The target is a bacterial DUF3303 domain-containing protein.

Target sequence: MRFITTFKKTKECSFGSWLKLVDDLKPHMQKNGLKLIVATETEDGTRIYDIAEAETMEGITAFMSDPEVIRMRQEAGVDTDSQEVVSAVSEYHIFQN

Starting antibody Fv, with heavy (HC) and light (LC) chains each numbered sequentially: VH: QVQLQQSGPRLVRPSQTLSLTCAISGDSLYVFLLAWSWIRQSPSRGLEWLGRTGSKKGRKNDYAVSVKSRITVNPDTSRNQFTLQLNSVTPEDTALYYCARLFDWLKDRISYFDYWGQGTLVTVSS VL: QSALTQPASVSGSPGQSITISCTGTSSDIGRYNSVSWYQQHPDKAPKVLLYEVSQRLSGVSSRFSGSKSGNTASLTISGLQAEDQADYHCSSLASGNTWVFGGGTKLTVL

The predicted pose of the binder on its target:
Amino acid sequence: MRFITTFKKTKECSFGSWLKLVDDLKPHMQKNGLKLIVATETEDGTRIYDIAEAETMEGITAFMSDPEVIRMRQEAGVDTDSQEVVSAVSEYHIFQN
Amino acid sequence: QVQLQQSGPRLVRPSQTLSLTCAISGDSLYVFLLAWSWIRQSPSRGLEWLGRTGSKKGRKNDYAVSVKSRITVNPDTSRNQFTLQLNSVTPEDTALYYCARLFDWLKDRISYFDYWGQGTLVTVSS
Amino acid sequence: QSALTQPASVSGSPGQSITISCTGTSSDIGRYNSVSWYQQHPDKAPKVLLYEVSQRLSGVSSRFSGSKSGNTASLTISGLQAEDQADYHCSSLASGNTWVFGGGTKLTVL
């Protein structure tokens, strides 16, 4: 299953800092059958959009409800209460130009 | 693991207020896109959704039209619980009451009740 | 909001397939793709089996399948087993950001 998701973050949480957070979260994502495919940041630095892939809905709920994951995201500057699902999606393509 | 533990009286007199509490335990319950709901079950009506909290900040409560004038659902983050208050009860409010977690992941498509309390049978009679 | 209509009971023999219908309106099942199905054994809380009409939760047997046409959703159980004997409830999002349930179907495995 694939979804376009989005959330807010502080401007002080640079995109690079957010990418480091994603690396730190990798064991938690792998445990729950989750991975990120692509991510981008809005020009004002306050929002991330990503394509996430999940093996199960239970993995999504376990990851999002995990107090350690919530703490890590919040400490990095993510507004966890702003999390949204924009759409379910089927295919993606990354152009190599 | 997430567990929902219910408490409250099992007998309520007509015209009184029915009050139930649902205590949440587990390591995963602070996420928006989750909501806390009350659902009741009777032989004549089957399962009936009564209402839900919003998540933290920014989501309002929603209530079933049939009880909207009498119902309040209150979250209490300090005690990790939420309550049902149903005013002016009648014998038609006799039912098995459940609290349940609503997972509302993708609006209008992915929305279901994934964790349920053990149920509380409430009788409304003189 | 409107209750969803389910048959009161259905029965089948081990190994057979059965289908439970759930009929709503254009304000619920006809409007949204949010049908979920719950299994309830005696003296137990309901347990979600399917969401989004046809999607199974992890650990739910592939013998359970769901579909929808117009205002009617269906749960099909193939290869019926004794453990499938339970009550089955459908649910849908309804207009006004509310949820509706069916009246429930008692499945007997003969």
């Amino acid at each position: 299953m694939r979804f376009i998701t989005t959330f807010k973050k502080t401007k002080e949480c640079s995109f690079g800092s957010w990418l480091k957070l994603v690396d730190d979260l990798k064991p938690h994502m792998q445990k729950n059958g989750l991975k990120l495919i692509v991510a981008t940041e809005t020009e004002d630095g306050t929002r991330i959009y990503d394509i996430a892939e999940a093996e199960t809905m239970e993995g999504i709920t376990a990851f999002m409800s995990d107090p350690e994951v919530i703490r890590m995201r919040q400490e990095a500057g993510v507004d966890t209460d702003s999390q949204e699902v924009v759409s379910a999606v089927s295919e993606y393509h990354i152009f190599q130009n | 693991q997430v567990q929902l533990q219910q408490s409250g009286p099992r007998l309520v007199r007509p015209s009184q207020t029915l009050s139930l509490t649902c205590a949440i335990s587990g390591d995963s319950l602070y996420v928006f896109l989750l909501a806390w709901s009350w659902i009741r079950q009777s032989p004549s009506r089957g399962l009936e959704w009564l209402g839900r909290t919003g998540s933290k900040k920014g989501r309002k409560n929603d209530y079933a039209v049939s009880v909207k004038s009498r119902i309040t659902v209150n979250p209490d983050t300090s005690r990790n619980q939420f309550t049902l208050q149903l005013n002016s009860v009648t014998p038609e409010d006799t039912a098995l009451y459940y609290c349940a977690r609503l997972f509302d992941w993708l609006k209008d498509r992915i929305s279901y009740f994934d964790y349920w309390g053990q149920g509380t049978l409430v009788t409304v009679s003189s | 909001q409107s209750a969803l209509t389910q048959p009161a009971s259905v029965s089948g023999s081990p190994g057979q397939s059965i289908t439970i219908s759930c009929t709503g309106t254009s304000s619920d099942i006809g409007r949204y793709n949010s049908v979920s199905w719950y299994q309830q054994h005696p003296d137990k809380a309901p347990k979600v089996l399917l969401y989004e009409v046809s999607q199974r939760l992890s650990g739910v047997s592939s013998r359970f399948s769901g579909s929808k046409s117009g205002n009617t959703a269906s749960l099909t159980i193939s290869g019926l087993q004794a453990e499938d004997q339970a009550d089955y409830h459908c649910s849908s999002l309804a207009s006004g950001n509310t949820w509706v349930f069916g009246g429930g179907t008692k499945l007997t495995v003969l």

All structures and binding effects here are computed estimates that would need confirming by experiment.

## Variant 1

Would HC Y112W be expected to bind less well than the starting template?

Result: Yes, far less well. HC Tyr112 in CDR-H3 only grazes target Met57, yet tryptophan leaves the complex without a reliable model. The larger ring may not fit here.

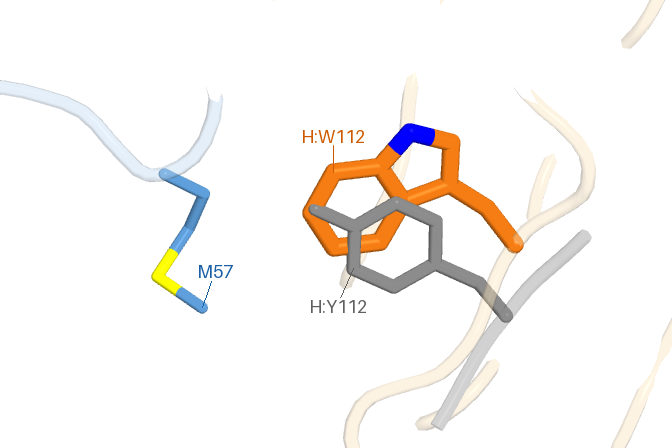
HC Y112W near target Met57, with the old side chain gray, the new one orange and target residues blue. Each close-up shows one of several predicted models, with close polar atoms joined by dashes; the description keeps to bonds found in a majority of the models.

## Variant 2

What is the expected binding outcome of HC K57Y?

Result: Probably greatly diminished binding. HC Lys57 in CDR-H2 has no stable target contact, and the tyrosine variant cannot be placed with confidence. The contacts do not explain the loss.

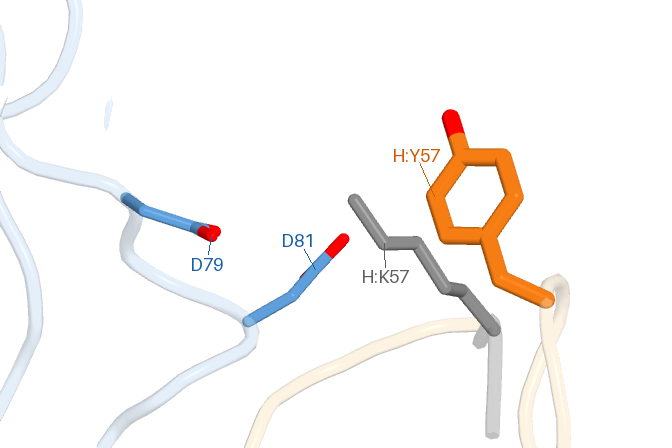
HC K57Y, overlaid on the template's pose, with target Asp79 and Asp81.

## Variant 3

Is HC R59E predicted to strengthen or weaken binding?

Result: Predicted to strengthen it. Neither arginine nor glutamate steadily touches the target from this CDR-H2 position, so the charge reversal may act indirectly. This variant becomes the template.

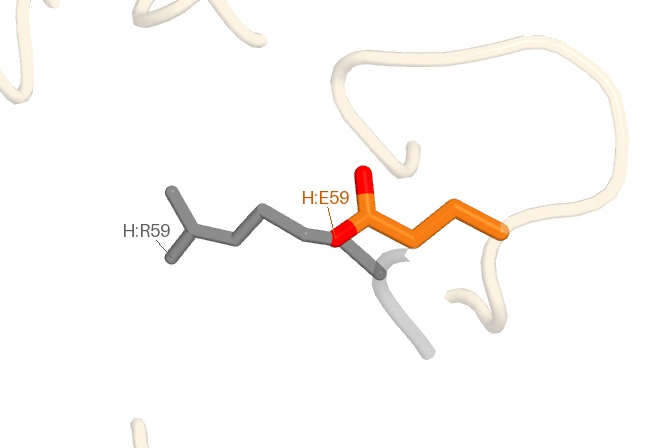
HC R59E, with no target residue close enough to show.

## Variant 4

Would HC K56I + HC D114T hurt how this binder sticks to the target?

Result: Yes, it is predicted to hurt badly. HC Lys56 in CDR-H2 rests against target Asp81 and hydrogen-bonds to its backbone, while HC Asp114 in CDR-H3 skims target Thr61. No dependable binding arrangement emerges for the variant. Isoleucine's side chain cannot donate a hydrogen bond, though either change could be responsible.

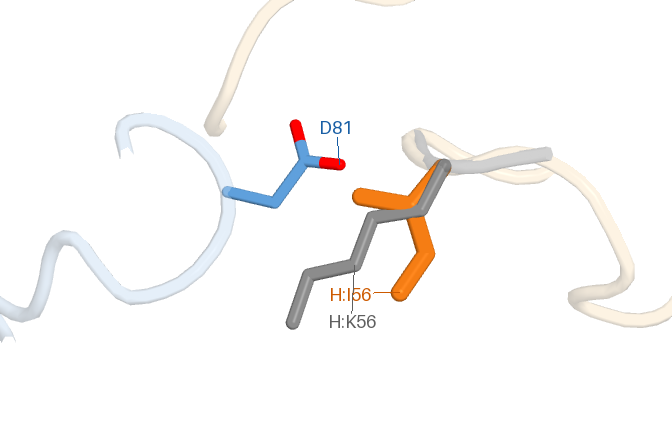
HC K56I beside target Asp81.

## Variant 5

Would HC W105M + HC L106M bind less well than the template?

Result: Yes, it is predicted to bind less well. In CDR-H3, HC Trp105 covers a largely hydrophobic target patch of Phe3, Thr5, Met57, Ile60, Met64 and Val85, and HC Leu106 also meets Val85. The variant's placement is uncertain. Flexible methionines may fill this surface less snugly than a ring and a branched chain.

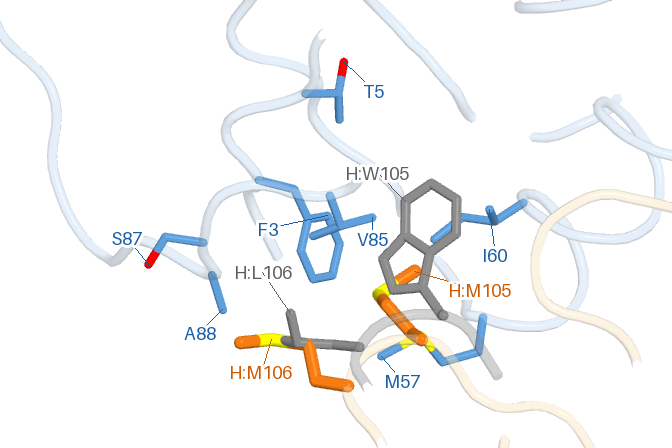
HC W105M + HC L106M among target Phe3, Met57, Ile60 and Val85.

## Variant 6

What effect on binding is expected from HC K56Q + LC S58H?

Result: Probably much weaker binding. HC Lys56 hydrogen-bonds to target Asp81, while LC Ser58 in CDR-L2 touches target Thr56 and makes a backbone hydrogen bond to target Glu58. The variant yields no convincing complex. Losing lysine's charge or crowding the small serine's site could each explain this.

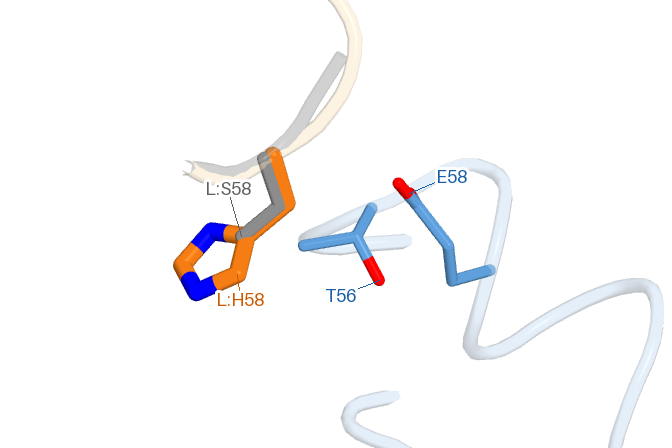
LC S58H beside target Thr56 and Glu58.

## Variant 7

Is HC V31H + LC L57R predicted to strengthen or weaken binding?

Result: Predicted to weaken it. HC Val31 in CDR-H1 lies against target Met64 and Ser65, and histidine trades Met64 for target Ile70. In CDR-L2, LC Arg57 keeps leucine's contact with target Glu58 and adds a salt bridge. That gain apparently fails to offset other costs, perhaps the loss of valine's compact fit.

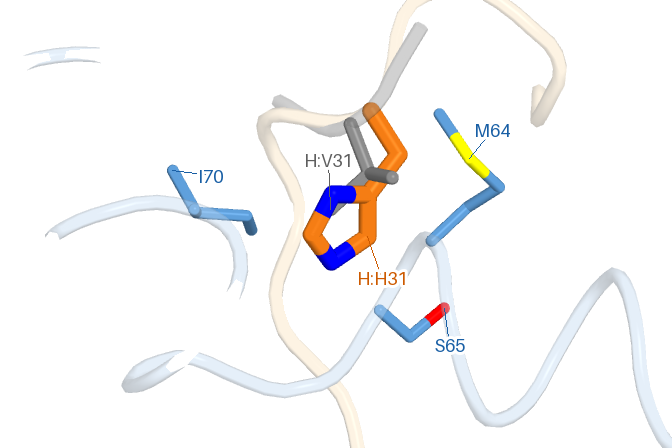
HC V31H with target Met64, Ser65 and Ile70.

## Variant 8

Would HC F103N + HC W105F hurt the binder's hold on the target?

Result: No, it is actually predicted to help. HC Phe103 in CDR-H3 presses against target Met57, Thr61 and Met64, whereas asparagine only brushes the first two. HC Phe105 keeps tryptophan's contacts with target Phe3, Met57, Ile60 and Val85, but not Thr5 or Met64. LC Ser58 also loses target Thr56.

Lost contacts do not explain a gain, though smaller side chains may let the loop settle better. Neither change can be credited alone, and both enter the template.

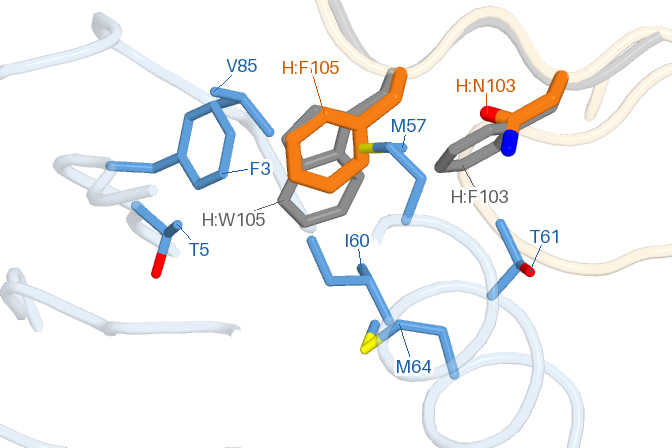
HC F103N + HC W105F facing target Phe3, Met57, Ile60, Thr61 and Val85.

## Variant 9

Would HC F32Y + HC Y112E bind less well than the template?

Result: No, it is expected to bind about as well. HC Phe32 in CDR-H1 contacts target Gln83 and Glu84, and tyrosine keeps only Gln83. HC Glu112 grazes target Met57 as tyrosine did. Elsewhere, HC Phe105 gains target Met64 and LC Ser58 regains target Thr56, so gains and losses may cancel. The template stays unchanged.

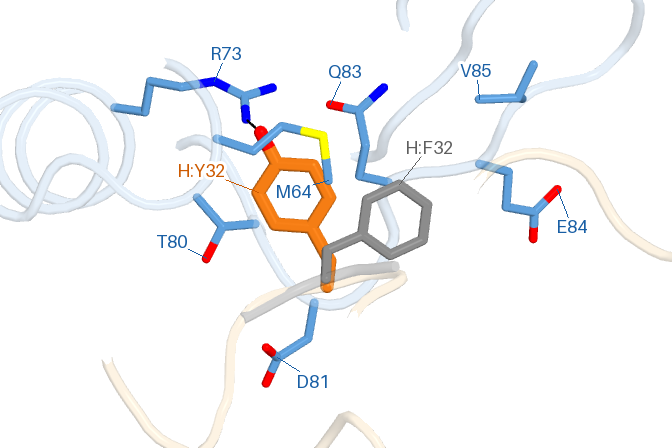
HC F32Y near target Met64, Gln83, Glu84 and Val85.

## Variant 10

What is the expected binding outcome of HC L33Y + HC F105S?

Result: Probably sharply diminished binding. HC Leu33 in CDR-H1 only just reaches target Val85, while HC Phe105 sits on the hydrophobic patch. The variant has no trustworthy bound structure. Small, polar serine is a likely poor substitute for the ring, although the bulkier tyrosine may contribute.

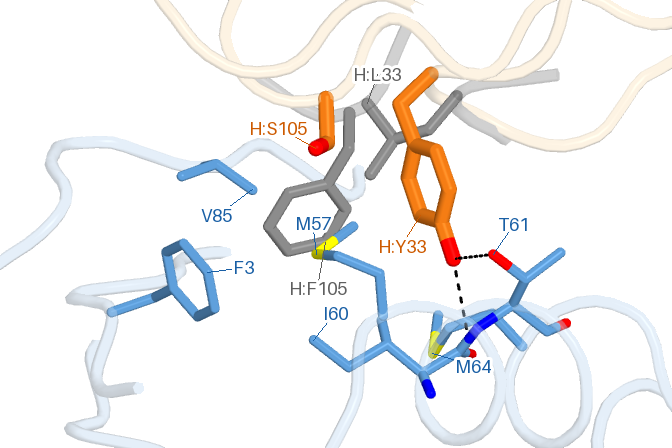
HC L33Y + HC F105S with target Phe3, Met57, Ile60 and Val85.

## Variant 11

Is HC S28M + HC V31Y predicted to tighten or loosen binding?

Result: Predicted to loosen it. In CDR-H1, methionine loses HC Ser28's faint contact with target Pro67. HC Tyr31 reaches target Ile70 but gives up valine's contacts with target Met64 and Ser65, while HC Leu33 settles against target Val85. As with histidine, a ring may suit HC position 31 poorly, but neither was tried alone.

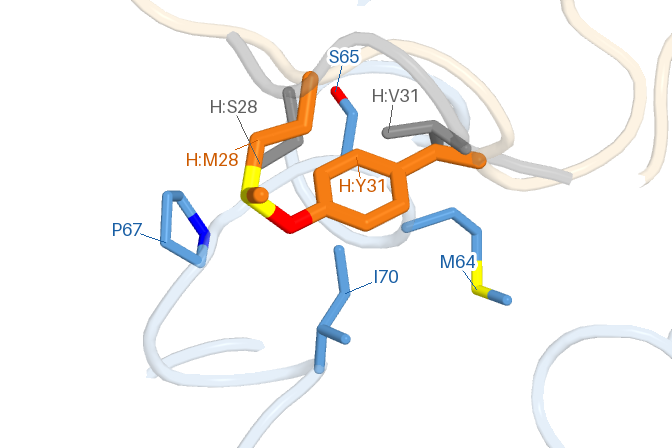
HC S28M + HC V31Y near target Met64, Ser65, Pro67 and Ile70.

## Variant 12

Would HC S28Y hurt how the binder sticks?

Result: No, no real effect is predicted. Tyrosine lies against target Pro67, which serine only skims, but the extra contact seems to bring little net benefit. The change is not kept.

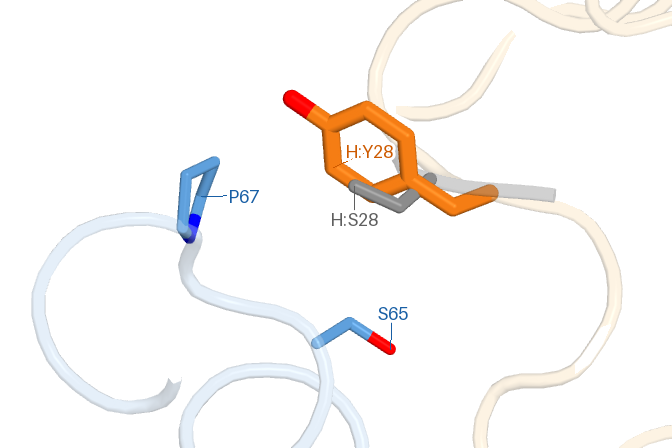
HC S28Y beside target Ser65 and Pro67.

## Variant 13

Would HC L29I bind less well than the template?

Result: No, its computed binding is about the same. Neither of these similar hydrophobic side chains makes lasting target contact from this CDR-H1 position. The template keeps leucine.

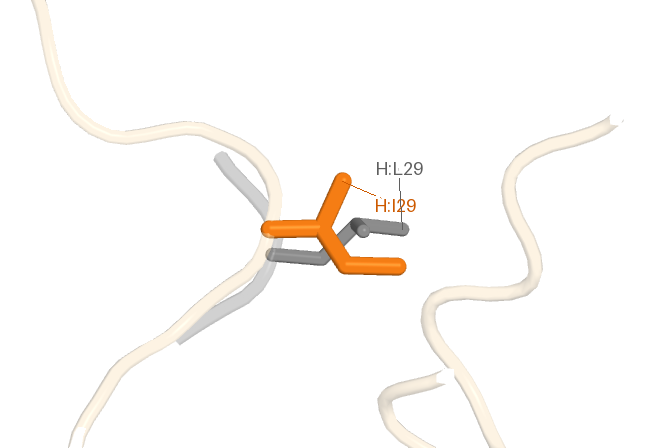
HC L29I, with no target residue near enough to draw.

## Variant 14

What is expected to happen to binding with HC D104Q?

Result: Probably unchanged binding. Neither aspartate nor glutamine consistently engages the target from this CDR-H3 position, suggesting that the negative charge is dispensable. The change is not carried forward.

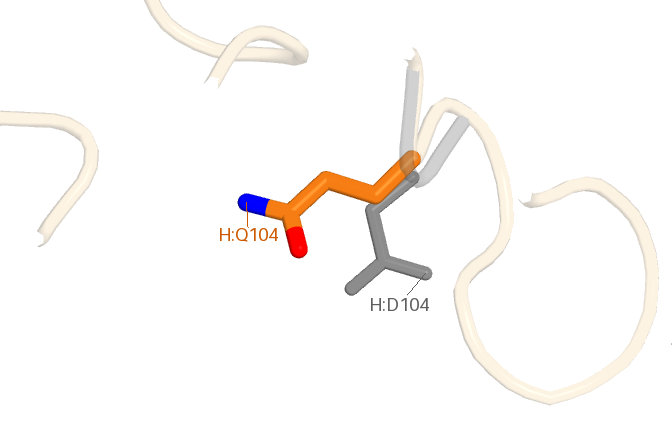
HC D104Q, with no target residue within drawing range.

## Variant 15

Is HC L106I + HC I110E predicted to strengthen or weaken binding?

Result: Predicted to weaken it greatly. In CDR-H3, HC Leu106 meets target Val85, and HC Ile110 meets target Phe3 and Met57. The variant cannot be positioned reliably. A charged glutamate against these nonpolar residues is a plausible cause, though altered branching at HC position 106 may also matter.

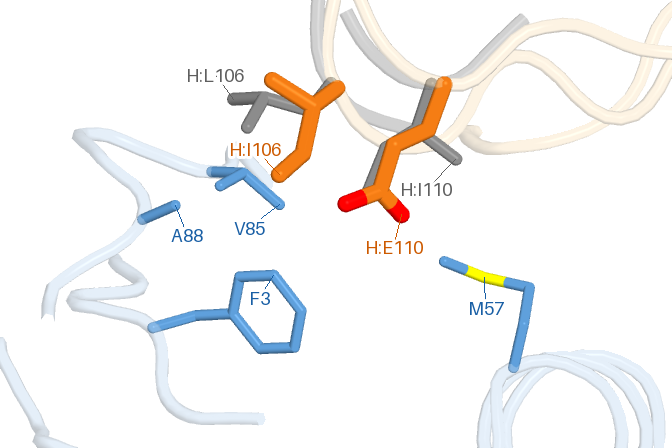
HC L106I + HC I110E with target Phe3, Met57, Val85 and Ala88.

## Variant 16

Would HC L29I + HC L33P hurt binding?

Result: No, it is expected to help. HC position 29 still lacks stable target contact, and HC Pro33 lightly touches target Met64 where leucine grazed target Val85. Elsewhere, HC Val31 gains target Ile70, HC Leu106 gains target Ser87, and HC Asn103 hydrogen-bonds to target Thr61.

Since HC L29I alone has little effect, proline probably drives the gain, perhaps by constraining CDR-H1. Both changes join the template.

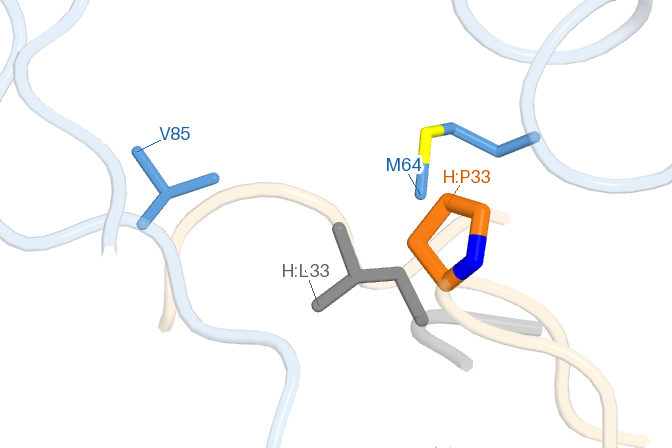
HC L33P near target Met64 and Val85.

## Variant 17

Would HC I110L + LC S58K bind less well than the template?

Result: Yes, its predicted binding is weaker. HC Leu110 keeps isoleucine's contact with target Phe3 but loses target Met57, and HC Leu106 loses target Ser87. LC Lys58 retains the backbone hydrogen bond to target Glu58 and also leans against that residue. The lost CDR-H3 packing may outweigh this addition.

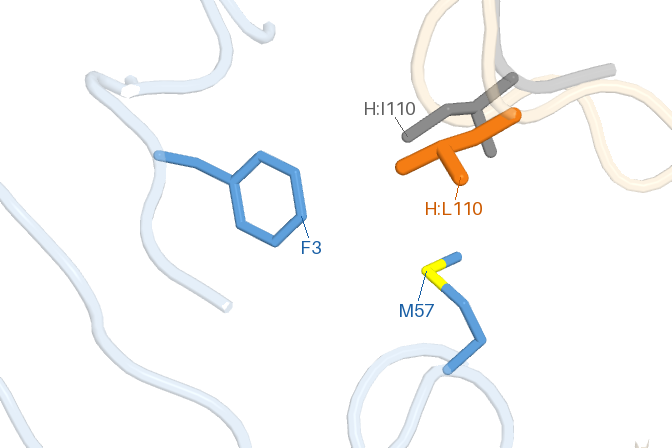
HC I110L beside target Phe3 and Met57.

## The resulting design

The best design is variant 16, carrying HC L29I + L33P + R59E + F103N + W105F. It is predicted to bind far better than the start, with moderate confidence in its modelled interface.

Final sequence: VH: QVQLQQSGPRLVRPSQTLSLTCAISGDSIYVFPLAWSWIRQSPSRGLEWLGRTGSKKGEKNDYAVSVKSRITVNPDTSRNQFTLQLNSVTPEDTALYYCARLNDFLKDRISYFDYWGQGTLVTVSS VL: QSALTQPASVSGSPGQSITISCTGTSSDIGRYNSVSWYQQHPDKAPKVLLYEVSQRLSGVSSRFSGSKSGNTASLTISGLQAEDQADYHCSSLASGNTWVFGGGTKLTVL

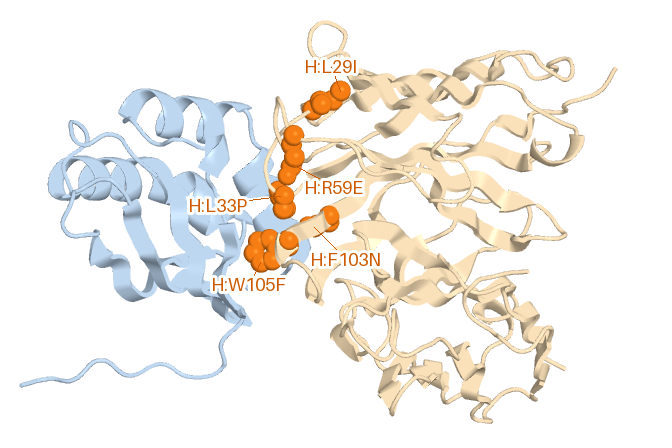
The final complex, with the target pale blue, the binder pale orange and side chains that differ from the start as orange spheres.

## What this target wants

The predictions favor a hydrophobic CDR-H3 surface. HC Phe105 covers target Phe3, Met57, Ile60 and Val85, flanked by HC Ile110 on target Phe3 and Met57, and HC Leu106 on target Val85, Ser87 and Ala88. In CDR-H1, they favor compact HC Val31 against the target helix, with proline at HC position 33. Aromatic HC Phe32 lies across target Met64 and Gln83 to Val85, while LC Tyr51 and LC Leu57 meet target Met57 and Glu58, respectively.

Polar residues complete the modelled interface. HC Asp27 hydrogen-bonds to target Ser65, HC Asn103 to target Thr61, and LC Ser58 makes a backbone hydrogen bond to target Glu58. HC Lys56 rests on target Asp81, and glutamate is favored at HC position 59 despite having no steady contact.

The predictions disfavor tryptophan at HC position 112 and tyrosine at HC position 57. Less certainly, because these changes come in pairs, they argue against polar side chains at HC positions 105 and 110, rings at HC position 31, larger residues at LC position 58 and replacing HC Lys56.